A lysine stood out from a helix of the target, the uncharacterized protein aq_532 of Aquifex aeolicus, where the starting antibody Fv met it with both a tryptophan ring and aspartate carboxylates. Lysine suits both kinds of partner, since it carries a positive charge at the end of a long hydrocarbon stem.

Target sequence: SDYLLRAESLFSQLKDANAKEETPYLYGKVKGYYEAIKLYAVEYKEDRIKTLFTLMSKNTKKAVRGAYTEREPLTELITFEPRVYFEEYCDGIMDECFYEKHYEKEKFIELVDYFSLKRRVEFLRNHEGKYCAPFDFGMAEALFNAVSLELMQEKPDEKVLIALREKLEPILVMAEEKLRYAMKKELPCYRNRLSEHIGYWKP

Starting Fv: VH: QVTLKESGPTLVKPTQTLTLTCTFSGFSLSTFGVGVAWIRQPPGKALEWLADIHWDDDEDYYPALKNRLTITKDTSKNQVVLTMTNMDPVDTATYYCARIEAAYTAQGPFDYWGQGTLVTVSS VL: EIVLTQSPDFQSVTPKEKVTITCRASQSIGNYIHWYQQKPDQYPKLLIKYASESTSGVPSRFSGSGSGTDFTLTINSLEAEDAATYYCQQSYYLPWTFGQGTKVEIK

A model of the two together, with the target as the first chain:
Amino acid sequence: SDYLLRAESLFSQLKDANAKEETPYLYGKVKGYYEAIKLYAVEYKEDRIKTLFTLMSKNTKKAVRGAYTEREPLTELITFEPRVYFEEYCDGIMDECFYEKHYEKEKFIELVDYFSLKRRVEFLRNHEGKYCAPFDFGMAEALFNAVSLELMQEKPDEKVLIALREKLEPILVMAEEKLRYAMKKELPCYRNRLSEHIGYWKP
Amino acid sequence: QVTLKESGPTLVKPTQTLTLTCTFSGFSLSTFGVGVAWIRQPPGKALEWLADIHWDDDEDYYPALKNRLTITKDTSKNQVVLTMTNMDPVDTATYYCARIEAAYTAQGPFDYWGQGTLVTVSS
Amino acid sequence: EIVLTQSPDFQSVTPKEKVTITCRASQSIGNYIHWYQQKPDQYPKLLIKYASESTSGVPSRFSGSGSGTDFTLTINSLEAEDAATYYCQQSYYLPWTFGQGTKVEIK
Repeated sequence: SDYLLRAESLFSQLKDANAKEETPYLYGKVKGYYEAIKLYAVEYKEDRIKTLFTLMSKNTKKAVRGAYTEREPLTELITFEPRVYFEEYCDGIMDECFYEKHYEKEKFIELVDYFSLKRRVEFLRNHEGKYCAPFDFGMAEALFNAVSLELMQEKPDEKVLIALREKLEPILVMAEEKLRYAMKKELPCYRNRLSEHIGYWKP
Repeated sequence: QVTLKESGPTLVKPTQTLTLTCTFSGFSLSTFGVGVAWIRQPPGKALEWLADIHWDDDEDYYPALKNRLTITKDTSKNQVVLTMTNMDPVDTATYYCARIEAAYTAQGPFDYWGQGTLVTVSS
Repeated sequence: EIVLTQSPDFQSVTPKEKVTITCRASQSIGNYIHWYQQKPDQYPKLLIKYASESTSGVPSRFSGSGSGTDFTLTINSLEAEDAATYYCQQSYYLPWTFGQGTKVEIK
């Protein structure tokens, strides 16, 4: 509860800095972390709230700084990298052996379709999502980071994972639709950034 | 047990560059949320924050001094270094390093302090 | 830059009496105010964080309150060892700033 009061006051800082207009990616990211904190507050999971609040606070500081300096950097992407192992299965009748691929926490990975989420967020991140869909991408990235952090827990909470996924999906779809439209129409947010990936541009 | 200790020269001539090292133990700058700051206090006067550096390499400086300050870290040595150029007699102060509260906030207070080192700037 | 103005600058107080120190911010800073005690020739010690949260090892006679722009540090029954200079500090807007300090002496 103390963390909820602290989190709510950070939005006053963002409002004072006009961050929604000046740093919409970071504003979205802060909003995404706040939504995740509210989910955990219902479940009284203080340790998870502390981690999310640190990330929220850091991104708030960067948003306020960015609003005054006209800079908006990409910030953290947190990915869960599950261990892979193989189970050998041999058919004694056919005298053949097969290997089945498994992941640690496979049940939870499948519950949220984690590898799909990871690919979709990484695509936005690598293809001008910050410029073409800043708020939606920032919010989606923060909620994705919350999913990753929950999967890193010793015992992931299925109820929280489902809730995070339910908040994340519509936002991620909106960001993807905005980016796809910008790419198809070659909008300035996408087209103007293409030259920055060549490595010799000096703007 | 968290400890921090400042080291460096105690006497500096005007225009020289001051380099101060904060050596700490009981925590690491690789730990999520952790930061270290430099704060100074002129004799008989109030505390002044100068700069800080965090686990994620983020660094911030007092704006009026930004062109004179550089903060760096060496996580493997548990050290943070402050460099301040063009020293002037008005910079005479006790210089402290302090940990920014590690408990999951980038905007936390300074929860552990070093003993401080007095740096005198005079001809 | 946020200016923190403390009142009073100086207090001489009879032992066991209540001490009240105020800190006023030039604009709202939520509850991102922290209080430090600095005894003569010593480094500062964090007493209260986030306006009202006690830190480990701080006597219960110290308490903090307030939000927005007006904050108070209270010592309910002053002890001899509490003779010190007290500072408020905000961590809401960069640059982080301190109040000018309040010196408390034993009468």

All structures and binding outcomes described here were predicted by a model, and none was measured in an experiment. Residues are numbered sequentially along each chain, not by an antibody convention, and the binder's are marked VH or VL.

That lysine, target Lys58, formed a basic patch with Lys61, Lys62 and Arg65, facing VH Asp56, Asp58 and Asp60 of CDR-H2. CDR-H3 lay along target Lys50, Phe53, Thr54 and Ser57, while VL reached a second helical stretch around target Arg6 and Gln13. Each trial ranked one replacement against the template, meaning the best design up to that point.

## Trial 1: VH T105H

T105H put a histidine in place of VH Thr105, a CDR-H3 residue that rested against target Phe53. Put simply, the replacement was predicted to make the binder stick far less tightly. The variant could not be placed reliably on the target, so its contacts were unknown. The imidazole ring may have been too bulky for a spot so close to the helix. The starting design remained the template.

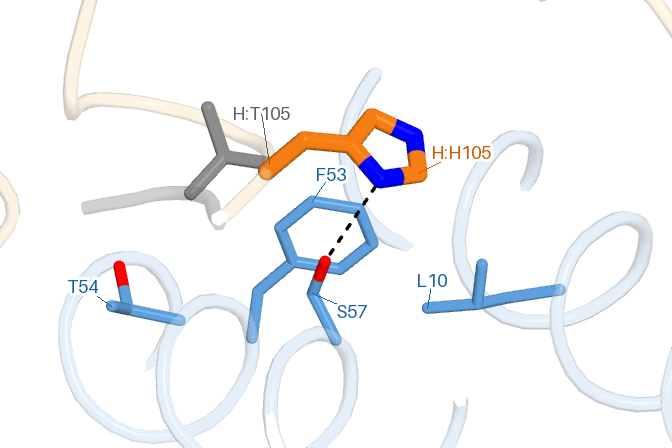
VH T105H near target Leu10, Phe53, Thr54 and Ser57, with the old side chain in gray, the new one in orange and target residues in blue. Only one of the repeated predictions is pictured each time, with dashes for its possible hydrogen bonds; the description keeps to bonds found in a majority of the models.

## Trial 2: VH T105D

T105D exchanged the same threonine, beside target Phe53, for a short acidic side chain. Against the target, this variant performed far better than the template in the predictions, and it became the new template.

VH Asp105 kept the contact with target Phe53 and hydrogen-bonded to target Ser57. VH Gln107 gave up its own bond to that serine and settled against target Lys61, while VL Tyr32 lost a bond to the backbone of target Arg6. A compact carboxylate probably suited both the serine hydroxyl and the generally basic surroundings.

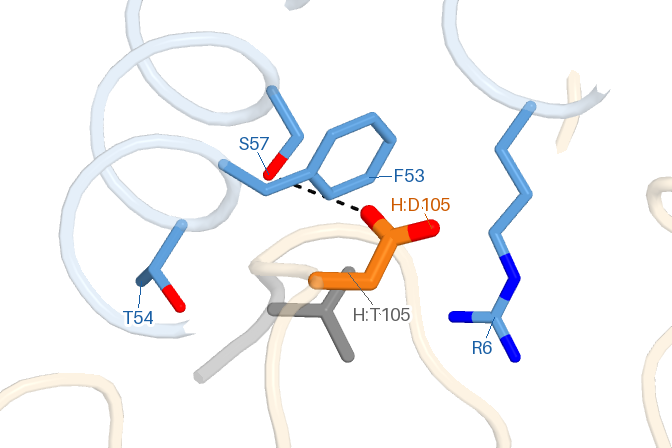
VH T105D with target Arg6, Phe53, Thr54 and Ser57.

## Trial 3: VH H54W

H54W enlarged VH His54 in CDR-H2, which in the current template hydrogen-bonded to target Lys58. The predicted binding outlook was likely neutral, and the template stayed as it was.

VH Trp54 leaned on target Lys58 without the hydrogen bond. Nearby, VH Asp58 gained packing on that lysine but lost its salt bridge to target Lys61. Added surface and lost polar contacts may have roughly cancelled.

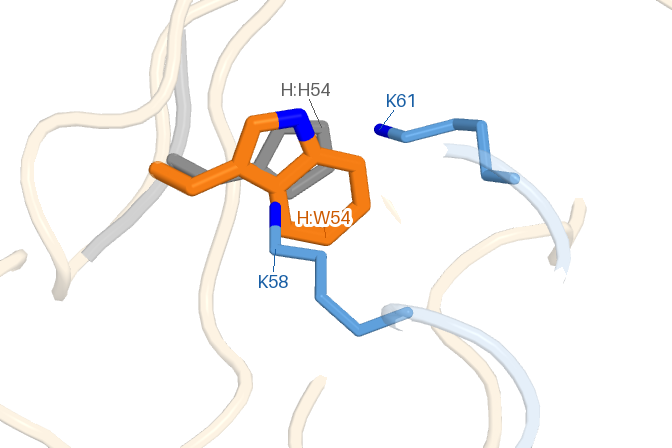
VH H54W with target Lys58 and Lys61.

## Trial 4: VH Q107K

Q107K placed a positive charge in CDR-H3, where VH Gln107 hydrogen-bonded to target Gln13 and lay against target Lys61. With Q107K, the binder was predicted to hold the target far less firmly, so the glutamine stayed. No dependable bound structure emerged. Repulsion from target Lys61 was a plausible cause, as was the loss of an amide able both to donate and to accept hydrogen bonds.

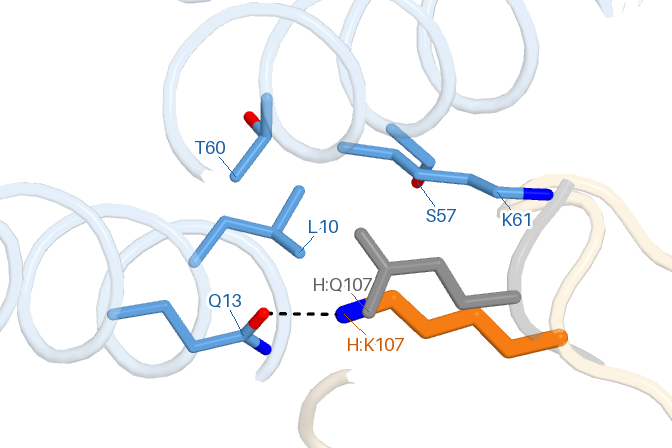
VH Q107K with target Leu10, Gln13, Ser57, Thr60 and Lys61.

## Trial 5: VH F32H

F32H substituted a smaller, more polar ring for VH Phe32 of CDR-H1, which covered target Thr51, Thr54 and Leu55. In short, the modelled binder stuck less tightly, and the replacement was dropped.

VH His32 still touched target Thr54 and Leu55 but no longer reached Thr51. Threonine methyl groups and a leucine make a small hydrophobic surface, which a phenyl ring probably covered better.

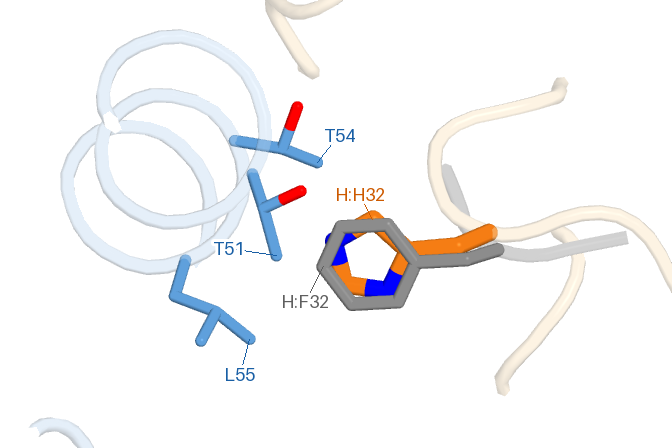
VH F32H with target Thr51, Thr54 and Leu55.

## Trial 6: VH D58K

D58K reversed the charge of VH Asp58 in CDR-H2, which formed salt bridges with target Lys58, Lys61 and Arg65 and also touched Lys62. The variant's computed performance against the target was far worse than the template's, and it was set aside. Its position on the target was too uncertain to interpret. Most likely, a lysine facing the basic patch turned attraction into repulsion.

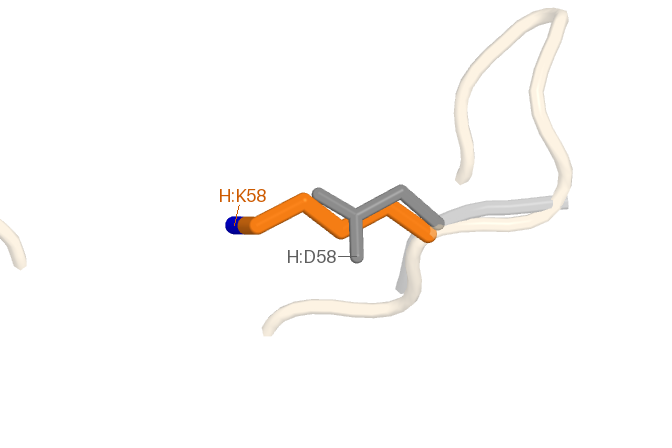
VH D58K, with the old binder laid onto the new pose and no target residue near enough to be drawn.

## Trial 7: VH W55G

W55G removed the side chain of VH Trp55, the CDR-H2 ring lying against target Lys58. The predicted outlook for binding was strongly negative, so the tryptophan was retained. The model gave no trustworthy arrangement of the complex. Glycine presumably left the lysine's stem uncovered, and it may also have loosened the loop carrying the aspartates.

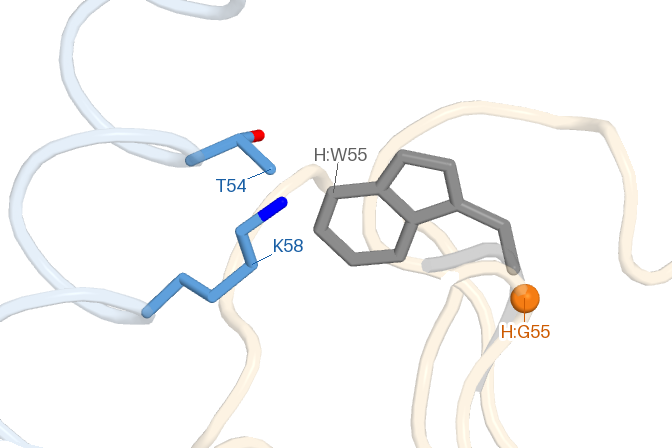
VH W55G with target Thr54 and Lys58.

## Trial 8: VH H54Y

H54Y put a tyrosine in place of VH His54, still hydrogen-bonded to target Lys58. With H54Y, the binder was predicted to hold the target more firmly, and the replacement joined T105D in the template.

VH Tyr54 laid its ring against target Lys58 and hydrogen-bonded to target Lys61. The backbones of VH Ala102 and Ala103 also gained bonds to target Thr54. Tyrosine seemed to combine packing with a polar contact, where histidine and tryptophan had each supplied only one or the other.

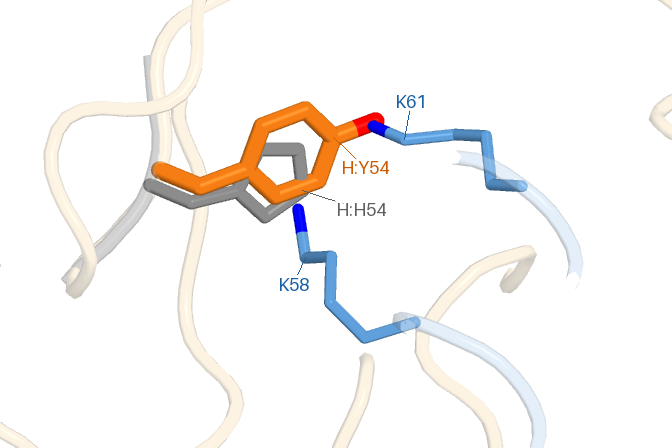
VH H54Y with target Lys58 and Lys61.

## Trial 9: VH Q107D

Q107D introduced a shorter, acidic side chain where VH Gln107 spanned target Gln13 and Lys61. Put simply, this binder was expected to stick far less tightly, and the template was unchanged.

No reliable binding mode was available to inspect. Since both lysine and aspartate fared badly, repulsion alone could not account for this position's behavior. The reach and neutral amide of glutamine probably mattered more than a charge complementary to the neighboring lysine.

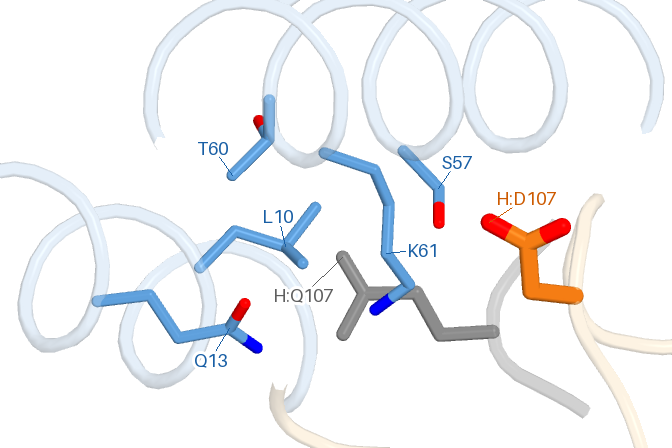
VH Q107D with target Leu10, Gln13, Ser57, Thr60 and Lys61.

## Trial 10: VH D105S

D105S swapped a small neutral side chain for VH Asp105, which touched target Phe53 and hydrogen-bonded to Ser57. Against the target, the variant was predicted to perform far worse than the template, so the aspartate stayed.

The complex could not be modelled with confidence. Serine is small and can form hydrogen bonds, so those properties alone were apparently insufficient. With threonine, histidine and serine all ranking below aspartate, the carboxylate itself seemed to matter.

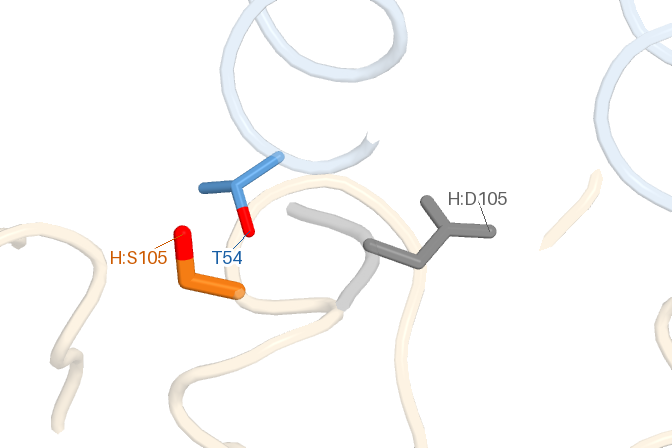
VH D105S near target Thr54, with the old binder laid onto the new pose.

## Trial 11: VH A103Y

A103Y added an aromatic ring at VH Ala103, a CDR-H3 residue that met target Thr54 through a backbone hydrogen bond. The computed binding outlook was strongly positive, and A103Y entered the template alongside H54Y+T105D.

VH Tyr103 lay against target Lys50. Its neighbor VH Tyr104 gained a hydrogen bond to target Asp2, contact with Phe53 and a backbone-to-backbone bond with Thr54. Some contacts lapsed, including those of VH Asp105 with target Phe53 and VL Tyr50 with target Arg6. The benefit probably came from covering another lysine stem and from a better seating of the loop.

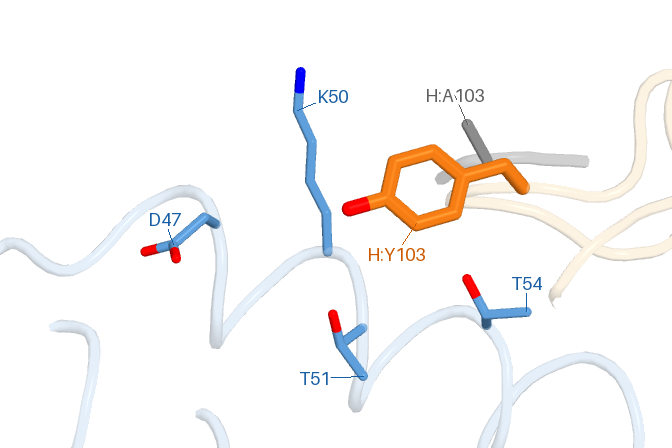
VH A103Y with target Asp47, Lys50, Thr51 and Thr54.

## Trial 12: VL E53D

E53D shortened VL Glu53 in CDR-L2, which formed a salt bridge with target Arg6. With E53D, the modelled binder held the target about as firmly as before, and the template kept its glutamate. VL Asp53 only grazed the arginine, which suggested that this salt bridge contributed little, as is common for charge pairs exposed to water.

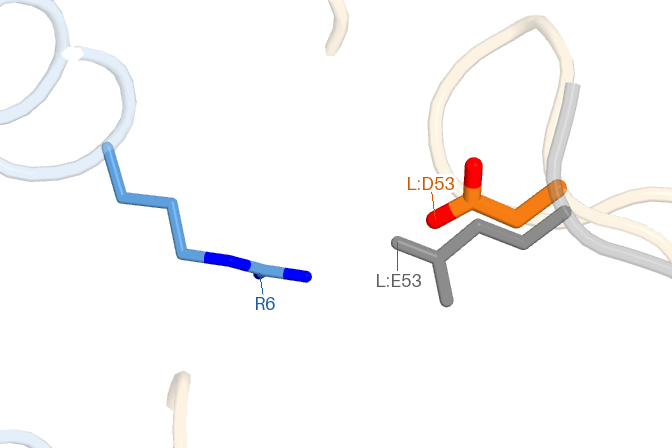
VL E53D with target Arg6.

## Trial 13: VH Y54D

Y54D put another acid into CDR-H2 in place of VH Tyr54, which by now rested on target Lys58 without its earlier bond to Lys61. In plain terms, the replacement was predicted to make the binder stick far less tightly, and it was not kept.

VH Asp54 formed a salt bridge with target Lys58, but VH Asp58 lost its own bridge to that lysine. VH Trp55 left target Thr54, and VH Asp56 came near the like-charged target Glu76. The extra acid seemed to compete for an occupied partner while sacrificing the ring that histidine, tryptophan and tyrosine had all provided.

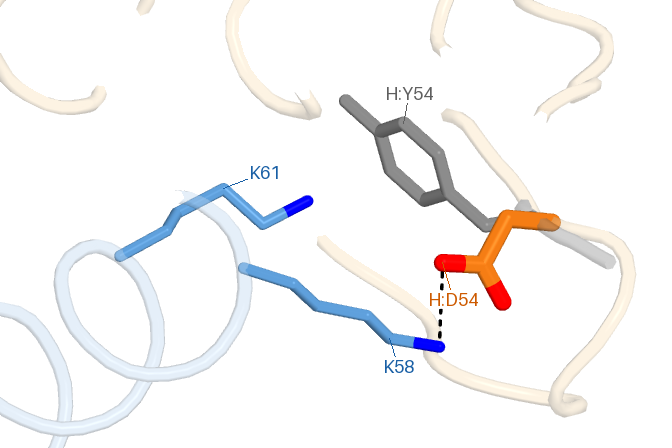
VH Y54D with target Lys58 and Lys61.

## Trial 14: VH D58E

D58E added a methylene group to VH Asp58, which still bridged to target Lys58, Lys61 and Arg65 and touched Lys62. Against the target, the variant performed worse than the template in the predictions, and the aspartate was retained.

VH Glu58 kept the same partners, so the contacts did not explain the decline. A longer, more flexible side chain may have cost more to hold in place.

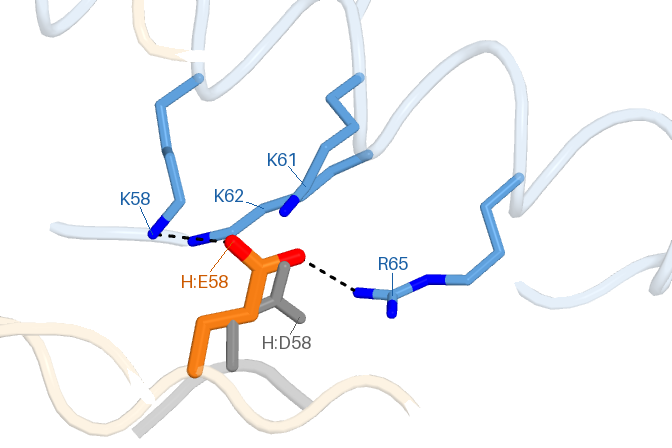
VH D58E with target Lys58, Lys61, Lys62 and Arg65.

## The final template and what the target favored

The best design of the series carried VH H54Y+A103Y+T105D, with VL unchanged. Its predicted binding ranked far above that of the start, and its interface was modelled with confidence.

Final Fv: VH: QVTLKESGPTLVKPTQTLTLTCTFSGFSLSTFGVGVAWIRQPPGKALEWLADIYWDDDEDYYPALKNRLTITKDTSKNQVVLTMTNMDPVDTATYYCARIEAYYDAQGPFDYWGQGTLVTVSS VL: EIVLTQSPDFQSVTPKEKVTITCRASQSIGNYIHWYQQKPDQYPKLLIKYASESTSGVPSRFSGSGSGTDFTLTINSLEAEDAATYYCQQSYYLPWTFGQGTKVEIK

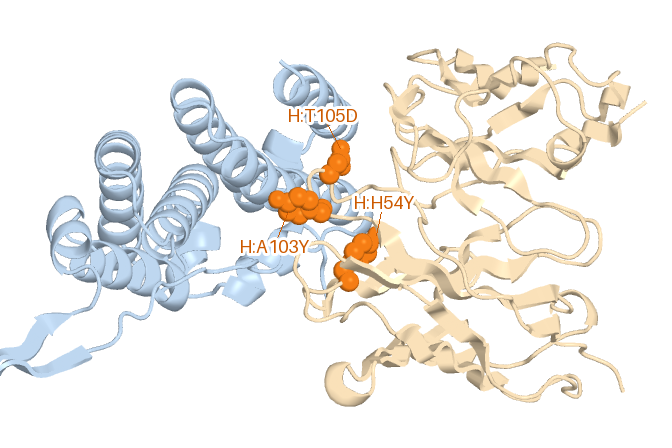
The whole final complex, with the target in pale blue, the binder in pale orange and the side chains that differ from the start as orange spheres.

The predictions favored a binder that met this target's lysines with rings along their stems and acids at their tips. VH Asp56, Asp58 and Asp60 paired with the patch of target Lys58, Lys61, Lys62 and Arg65, with aspartate preferred to glutamate at VH position 58. VH Tyr54 and Trp55 covered target Lys58, VH Tyr103 and Tyr104 covered target Lys50, and VH Phe32 supplied a nonpolar ring for target Thr51, Thr54 and Leu55.

In CDR-H3, the predictions also favored neutral glutamine at VH position 107 and aspartate at VH position 105, although the final model showed no clear contact for that aspartate. VL position 53 accepted either acid. The changes to avoid were a positive charge facing the basic patch, loss of the ring at VH position 54 or 55, histidine at VH position 32, and an acid in place of a residue already lying along a lysine, as at VH positions 54 and 107.